Substitutions in a nanobody against a DUF2007 domain-containing protein

The target is a small DUF2007 domain-containing protein, possibly one domain of a longer chain. Its site is mostly helical, and the binder is a 125-residue nanobody. All structures and binding effects described here are computed, not measured.

Target sequence: MWVDFKKAPNLMIAEMWKELLEGEGLPTQLLPEGHILSWGEQIPYRIMVPRGREHVAEEILRKL

Starting nanobody: QVQLQESGGGLVQAGGSLRLSCAASGRTSSIYAMGWFRQAPGKEREFVAAILLKSGSTKYVDSVKGRFTISRDNSKNTVYLEMNSLKPEDTAVYYCGAWRFVRDGSDLIVVVDYWGQGTQVTVSS

Computed backbone of the complex, before any changes:
């Protein structure tokens, strides 16, 4: 259902991506990358979009 | 372009408080977050706090949690850093920064693309 679209170096950057995409109507989910034992905000996050909607995400970025 | 202007720095005794302000002007619709970094002599600039301008979500470095509060007034394009229970180790030049999406070749990245001039905060023991 969800696929990787981008990676962010930390949670704050990931949240900025999420706000950008969701502000244009594209649901976005953030998952931490790495060990579950390290739930910190300073680890990379995967920015996930719905499968089959990658082109919508690409179009949003292209318009920037 | 975006210009950032800090104010509110100064000399304060340990345990005291200061409130920093950072006003943004210019093409402010291009920025997605604003925040504060600090740099003590001989040290690298470190992240302090940030706020996402649309949602109001806040982030802090662990050493200031519970003591510092970042807030925003979008009608004035201004963010504030309320610093309470100040310690000598908080002594630094505080810089306002603004994040935006920047195209780097075929990729899009998020960077602090705008910086203020810095304001000195000195906490005496």
């Amino acid at each position: 259902m969800w696929v990787d679209f981008k990676k962010a170096p930390n949670l704050m950057i990931a949240e900025m991506w999420k706000e950008l995409l969701e502000g244009e109507g594209l649901p976005t989910q953030l998952l931490p990358e790495g060990h579950i034992l390290s739930w910190g905000e300073q680890i990379p996050y995967r920015i996930m979009v719905p499968r089959g909607r990658e082109h919508v995400a690409e179009e949003i970025l292209r318009k920037l | 372009q975006v210009q950032l202007q800090e104010s509110g720095g100064g000399l304060v005794q340990a345990g005291g408080s200061l409130r920093l302000s950072c006003a943004a002007s210019g093409r402010t619709s291009s920025i997605y977050a604003m925040g504060w970094f600090r740099q003590a002599p001989g040290k690298e600039r470190e992240f302090v706090a940030a706020i996402l301008l649309k949602s109001g979500s806040t982030k802090y470095v662990d050493s200031v949690k519970g003591r510092f509060t970042i807030s925003r007034d979008n009608s004035k394009n201004t963010v504030y850093l309320e610093m309470n229970s100040l310690k000598p180790e908080d002594t630094a030049v505080y810089y306002c920064g603004a994040w935006r999406f920047v195209r780097d070749g075929s990729d899009l990245i998020v960077v602090v693309d705008y910086w203020g001039q810095g304001t000195q905060v000195t906490v005496s023991s």

Residues are numbered sequentially along each chain, not by an antibody scheme. The target presents a hydrophobic surface of Leu11, Met12, Ile13, Met16, Trp17 and Leu20, extended by Leu61 and Leu64 at its C-terminus, with charged Lys6, Glu15 and Glu19 nearby. The nanobody meets it with all three CDR loops and framework Phe47.

The first mutant is Ser55His, in CDR2, where the serine hydrogen-bonds to target Glu19. For this variant, we'd expect binding to be weaker than the starting design's. No reliable pose emerges, though the larger imidazole may be unable to reproduce the hydroxyl's short reach to the carboxylate.

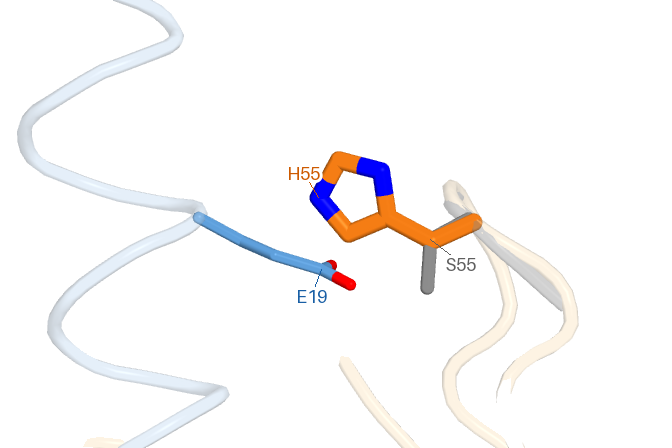
Ser55His laid onto the earlier pose beside target Glu19, with the old side chain gray, the new one orange and target residues blue. Each close-up shows one of several predicted models, with close polar atoms joined by dashes; a bond that most other predictions lack is treated as absent in the text.

Next come Ala33Val and Lys54Pro. Ala33 in CDR1 rests against target Met16, while Lys54 in CDR2 only grazes Glu19. This mutant is predicted to be a weaker binder than the starting design. Its placement is uncertain. Valine could crowd Met16, or proline could distort CDR2.

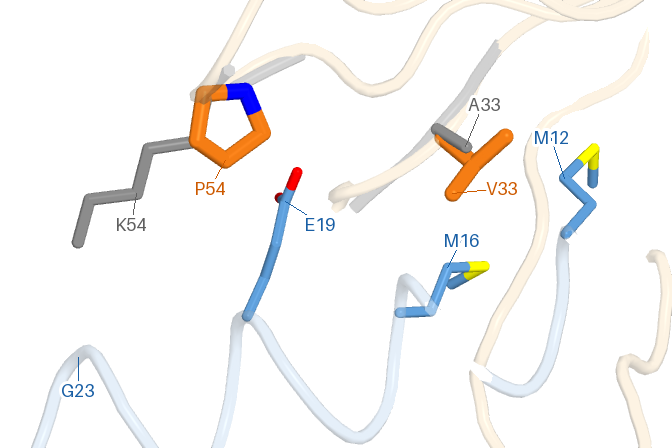
Ala33Val and Lys54Pro laid onto the earlier pose, with target Met12, Met16, Glu19 and Gly23.

Tyr32His and Phe101Leu alter two aromatic residues. Tyr32 in CDR1 lies against target Leu20, and Phe101 in CDR3 contacts Met16, Trp17, Leu20 and Leu64. Following these substitutions, the modelled complex is far less stable. It has no dependable pose. Both replacements are smaller, so reduced cover of the hydrophobic surface is a plausible cause.

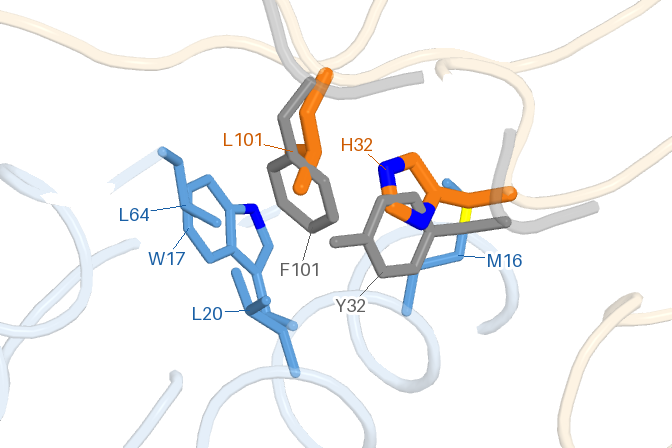
Tyr32His and Phe101Leu, with target Met16, Trp17, Leu20 and Leu64.

Val110Ser changes a CDR3 residue nestled against target Ile13, Met16 and Trp17. We'd expect this mutant to bind far more weakly than the starting design. The model cannot place it with confidence. Serine probably leaves a gap and puts a hydroxyl among largely nonpolar neighbors.

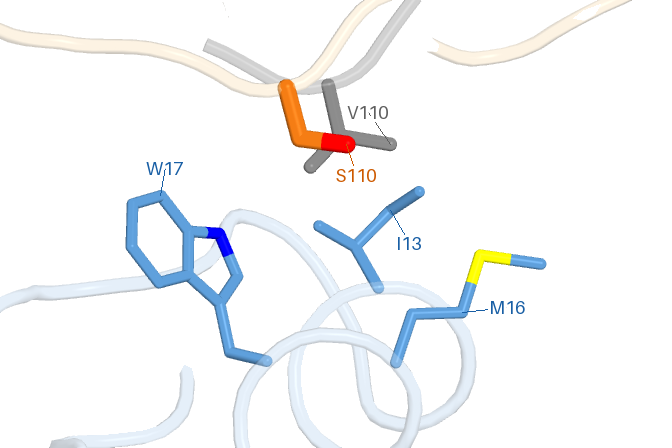
Val110Ser, with target Ile13, Met16 and Trp17.

Lys59Trp is paired with Arg100Ala. Lys59 in CDR2 lies along target Met12 and forms a salt bridge with Glu15, whereas Arg100 in CDR3 has no lasting target contact. The mutant is a stronger predicted binder than the starting design, and both substitutions are carried forward. Trp59 packs against Leu11, Met12, Glu15 and Glu41, while Ala100 stays out of contact. The broad indole may bury enough surface to outweigh the lost salt bridge, although an indirect contribution from Ala100 cannot be excluded.

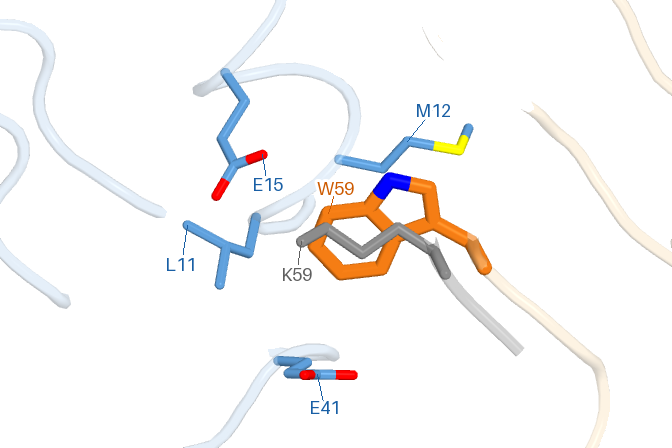
Lys59Trp, with target Leu11, Met12, Glu15 and Glu41.

Ala33Ile and Trp99Phe both adjoin target Met16, and Trp99 in CDR3 also covers Met12. With these substitutions, the complex is predicted to be much less stable than that of the best design so far. No convincing pose is found. Isoleucine may be too bulky, as valine may have been here, or phenylalanine may cover the methionines less well.

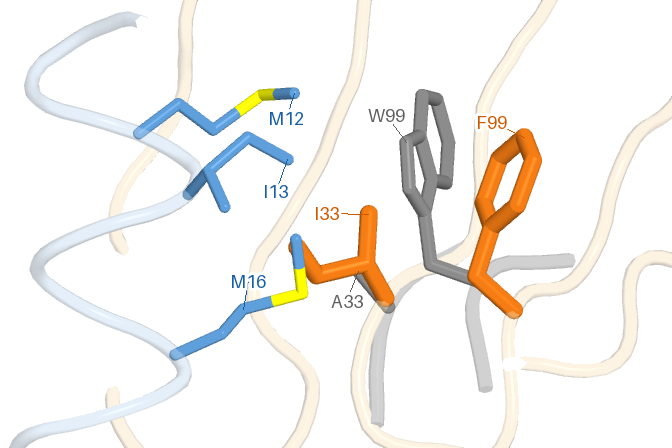
Ala33Ile and Trp99Phe laid onto the earlier pose, with target Met12, Ile13 and Met16.

The next mutant combines Ala50Phe and Arg103Tyr. Ala50 in CDR2 lightly touches target Met12, and Arg103 in CDR3 hydrogen-bonds to the backbone of Leu61 and Leu64. We'd expect binding to be far weaker than for the best design so far. The pose is unresolved. A phenyl ring may not fit beside Met12, and tyrosine cannot match arginine's ability to donate hydrogen bonds to several carbonyls.

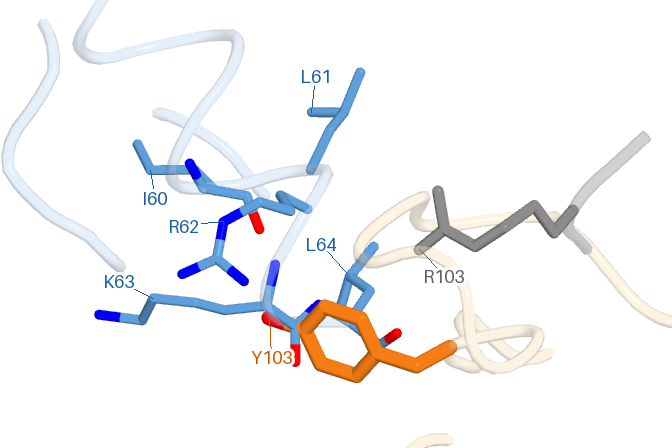
Arg103Tyr laid onto the earlier pose, with target Ile60, Leu61, Arg62, Lys63 and Leu64.

Phe101Arg and Leu108Gln fall in CDR3. Phe101 spans target Met16, Trp17, Leu20 and Leu64, and Leu108 contacts Trp17, Leu61 and Leu64. This mutant is modelled as a weaker binder than the best design so far. The nanobody shifts, bringing Arg101 against target Leu61 and Arg62, and Gln108 against Lys7. Binder Tyr32 now packs against and hydrogen-bonds to Trp17, and Lys54 forms a salt bridge with Glu24. Meanwhile, binder Leu52 and Ser57 lose target Glu15, and Trp59 loses Leu11. The polar replacements probably suit the hydrophobic patch poorly, and the new contacts apparently fail to compensate.

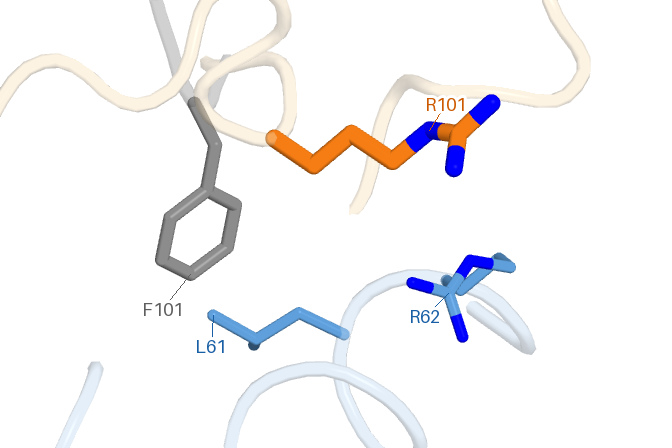
Phe101Arg, with the old binder laid onto the new pose, beside target Leu61 and Arg62.

Lys54Leu and Trp59Lys are both in CDR2. Lys54 brushes target Glu19 and Gly23, while Trp59 covers Leu11, Met12, Glu15 and Glu41. Following these substitutions, the computed complex is far less stable than that of the best design so far. No trustworthy pose remains. This is consistent with the indole mattering, but Leu54 could share the blame.

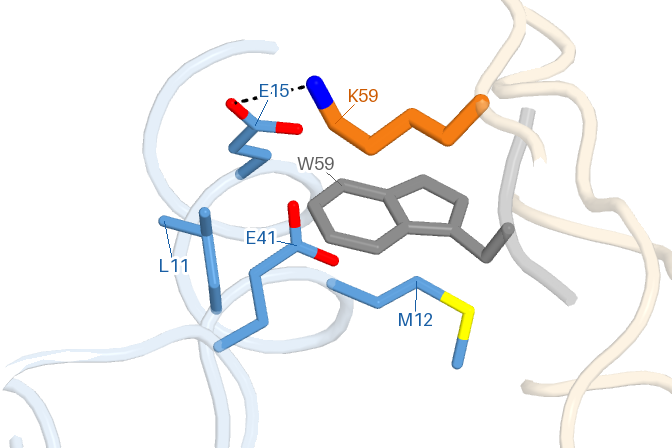
Trp59Lys, with target Leu11, Met12, Glu15 and Glu41.

Ser57Tyr accompanies Arg103Leu. Ser57 in CDR2 hydrogen-bonds to target Glu15, and Arg103 to the backbone of Leu61 and Leu64. For this mutant, we'd expect much weaker binding than for the best design so far. The pose moves, and neither new residue keeps a stable target contact. Losing polar anchors at both ends of the site is a likely explanation, though their separate effects are unknown.

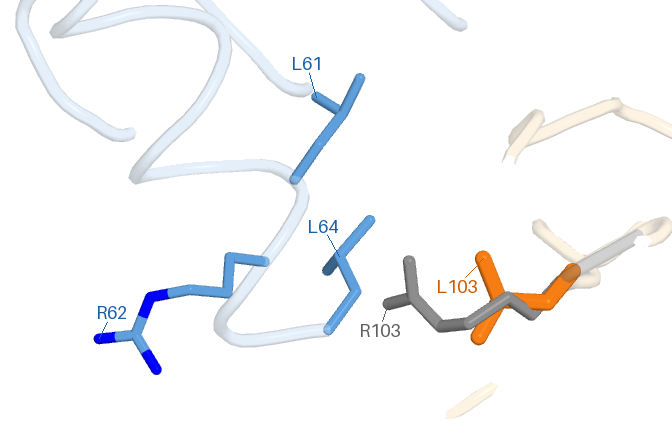
Arg103Leu, with target Leu61, Arg62 and Leu64.

Leu108Ile swaps isomers at the position touching target Trp17, Leu61 and Leu64. The mutant is predicted to bind more strongly than the best design so far, and Ile108 is retained. It keeps Trp17 and Leu61 but loses Leu64, so the contacts alone do not explain the gain. Branching closer to the backbone may improve the fit or steady CDR3.

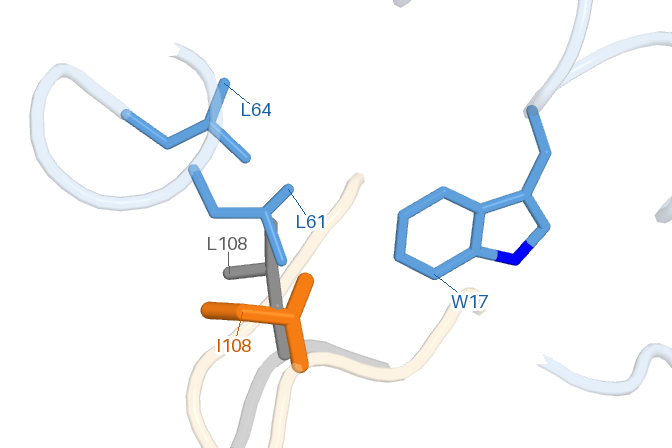
Leu108Ile, with target Trp17, Leu61 and Leu64.

Lys54Arg comes with Asp113Ala. Lys54 skims target Glu19, and Asp113 in CDR3 has no persistent target contact. After these substitutions, the modelled complex is about as stable as that of the best design so far, so neither is adopted. Arg54 hydrogen-bonds to the Glu19 backbone, and Ala113 remains out of contact. A bond at the edge of the site may do little more than replace one to water.

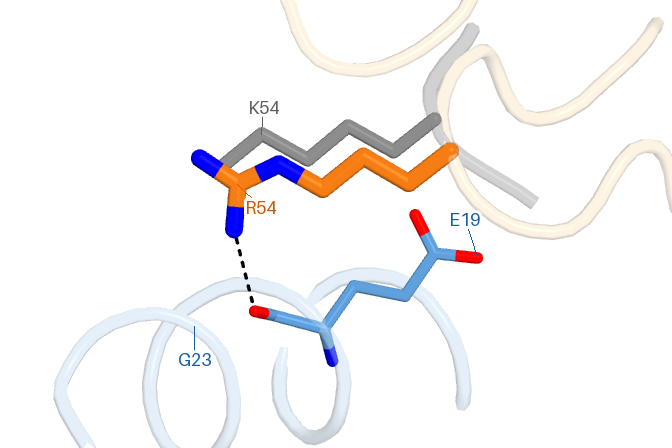
Lys54Arg, with target Glu19 and Gly23.

Tyr32Trp is then combined with Asp113Ala. Tyr32 rests on target Leu20, while Asp113 stays clear of the target. We'd expect binding to be stronger than for the best design so far, and both substitutions are kept. Trp32 reaches Glu19 as well as Leu20. The wider ring is the likelier contributor, since Ala113 makes no steady contact and brought no evident gain alongside Arg54, but neither is tested alone.

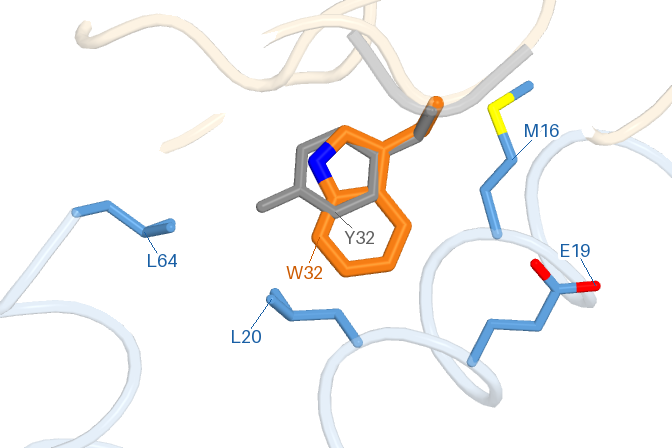
Tyr32Trp, with target Met16, Glu19, Leu20 and Leu64.

Lys54Met and Ile108Asp replace a residue grazing target Glu19 and Gly23 and one packed against Trp17 and Leu61. This mutant is a weaker predicted binder than the best design so far. Met54 just brushes Glu19, and Asp108 keeps only Leu61. Binder Trp32 also loses Glu19, Ser57 its bond to Glu15, and Arg103 its bond to the Leu64 backbone. A carboxylate on the hydrophobic patch probably loosens the interface, though Met54 may contribute.

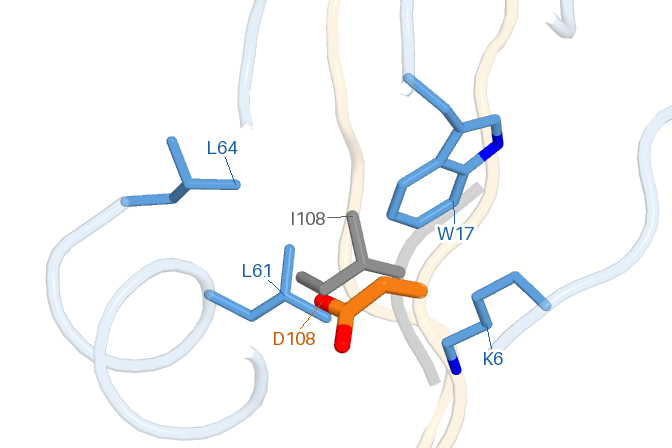
Ile108Asp, with target Lys6, Trp17, Leu61 and Leu64.

Ile108Val shortens the side chain facing target Trp17 and Leu61. Following this substitution, the complex is predicted to be about as stable as that of the best design so far, and isoleucine stays. Valine keeps both partners, suggesting that the branching they share matters more than isoleucine's extra carbon.

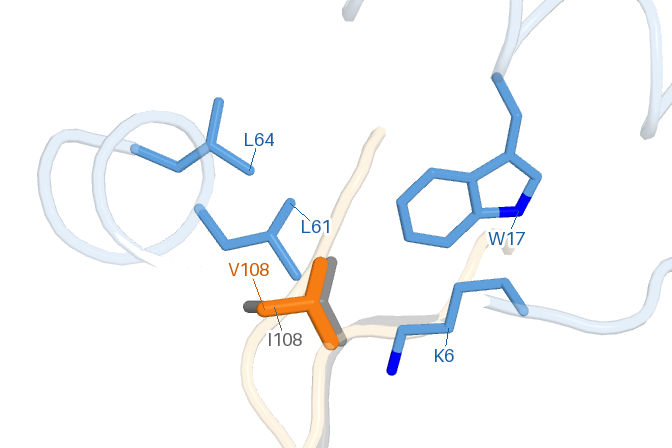
Ile108Val, with target Lys6, Trp17, Leu61 and Leu64.

Ser55Phe is paired with Ile108Leu. Ser55 hydrogen-bonds to target Glu19, and Ile108 contacts Trp17 and Leu61. We'd expect this mutant to bind more weakly than the best design so far. Phe55 packs against Glu19 and hydrogen-bonds to it through its own backbone, while Leu108 regains Leu64. Reversing the earlier favorable substitution at 108 could explain the decline, and losing the serine hydroxyl may add to it.

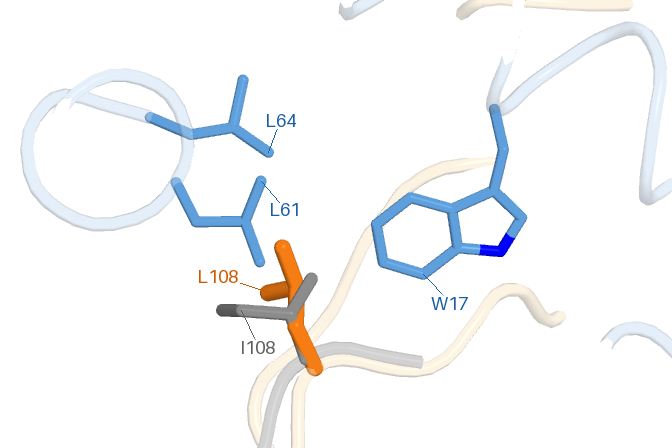
Ile108Leu, with target Trp17, Leu61 and Leu64.

The best design overall carries Tyr32Trp, Lys59Trp, Arg100Ala, Leu108Ile and Asp113Ala. It is predicted to bind far more strongly than the starting nanobody, and its interface is modelled with confidence.

Final nanobody: QVQLQESGGGLVQAGGSLRLSCAASGRTSSIWAMGWFRQAPGKEREFVAAILLKSGSTWYVDSVKGRFTISRDNSKNTVYLEMNSLKPEDTAVYYCGAWAFVRDGSDIIVVVAYWGQGTQVTVSS

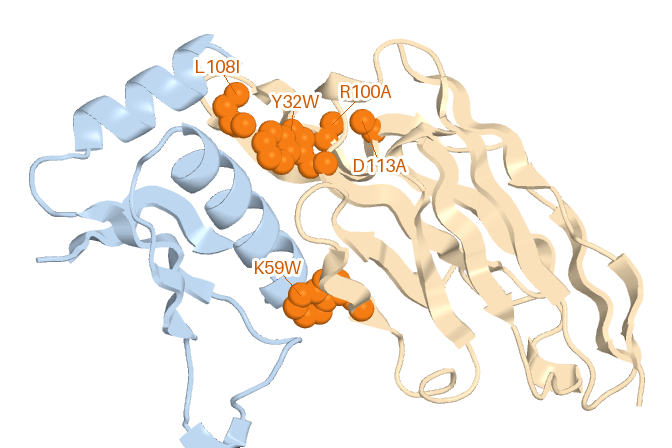
The final complex, with the target pale blue, the nanobody pale orange and side chains that differ from the start as orange spheres.

The predictions favor nonpolar cover over the target's hydrophobic surface: binder Trp99 on Met12 and Met16, Phe101 across Met16, Trp17, Leu20 and Leu64, and Val110 against Ile13, Met16 and Trp17. They prefer isoleucine or valine at binder position 108, facing Trp17 and Leu61. The favored designs also place tryptophan at 59, over Leu11 and Met12, and at 32, over Glu19 and Leu20.

Around this core, they favor retaining binder Ser55 and Ser57 for target Glu19 and Glu15, and Arg103 for the C-terminal backbone. Binder Leu52 on the helix and Asp107 paired with target Lys6 persist in the final design but are untested. The changes to avoid appear to be polar side chains at binder positions 101, 108 and 110, smaller rings at 32 and 99, and added bulk at 33, 50, 55 and 57. Most of these cautions rest on paired substitutions, with the most direct evidence coming from positions 55 and 110.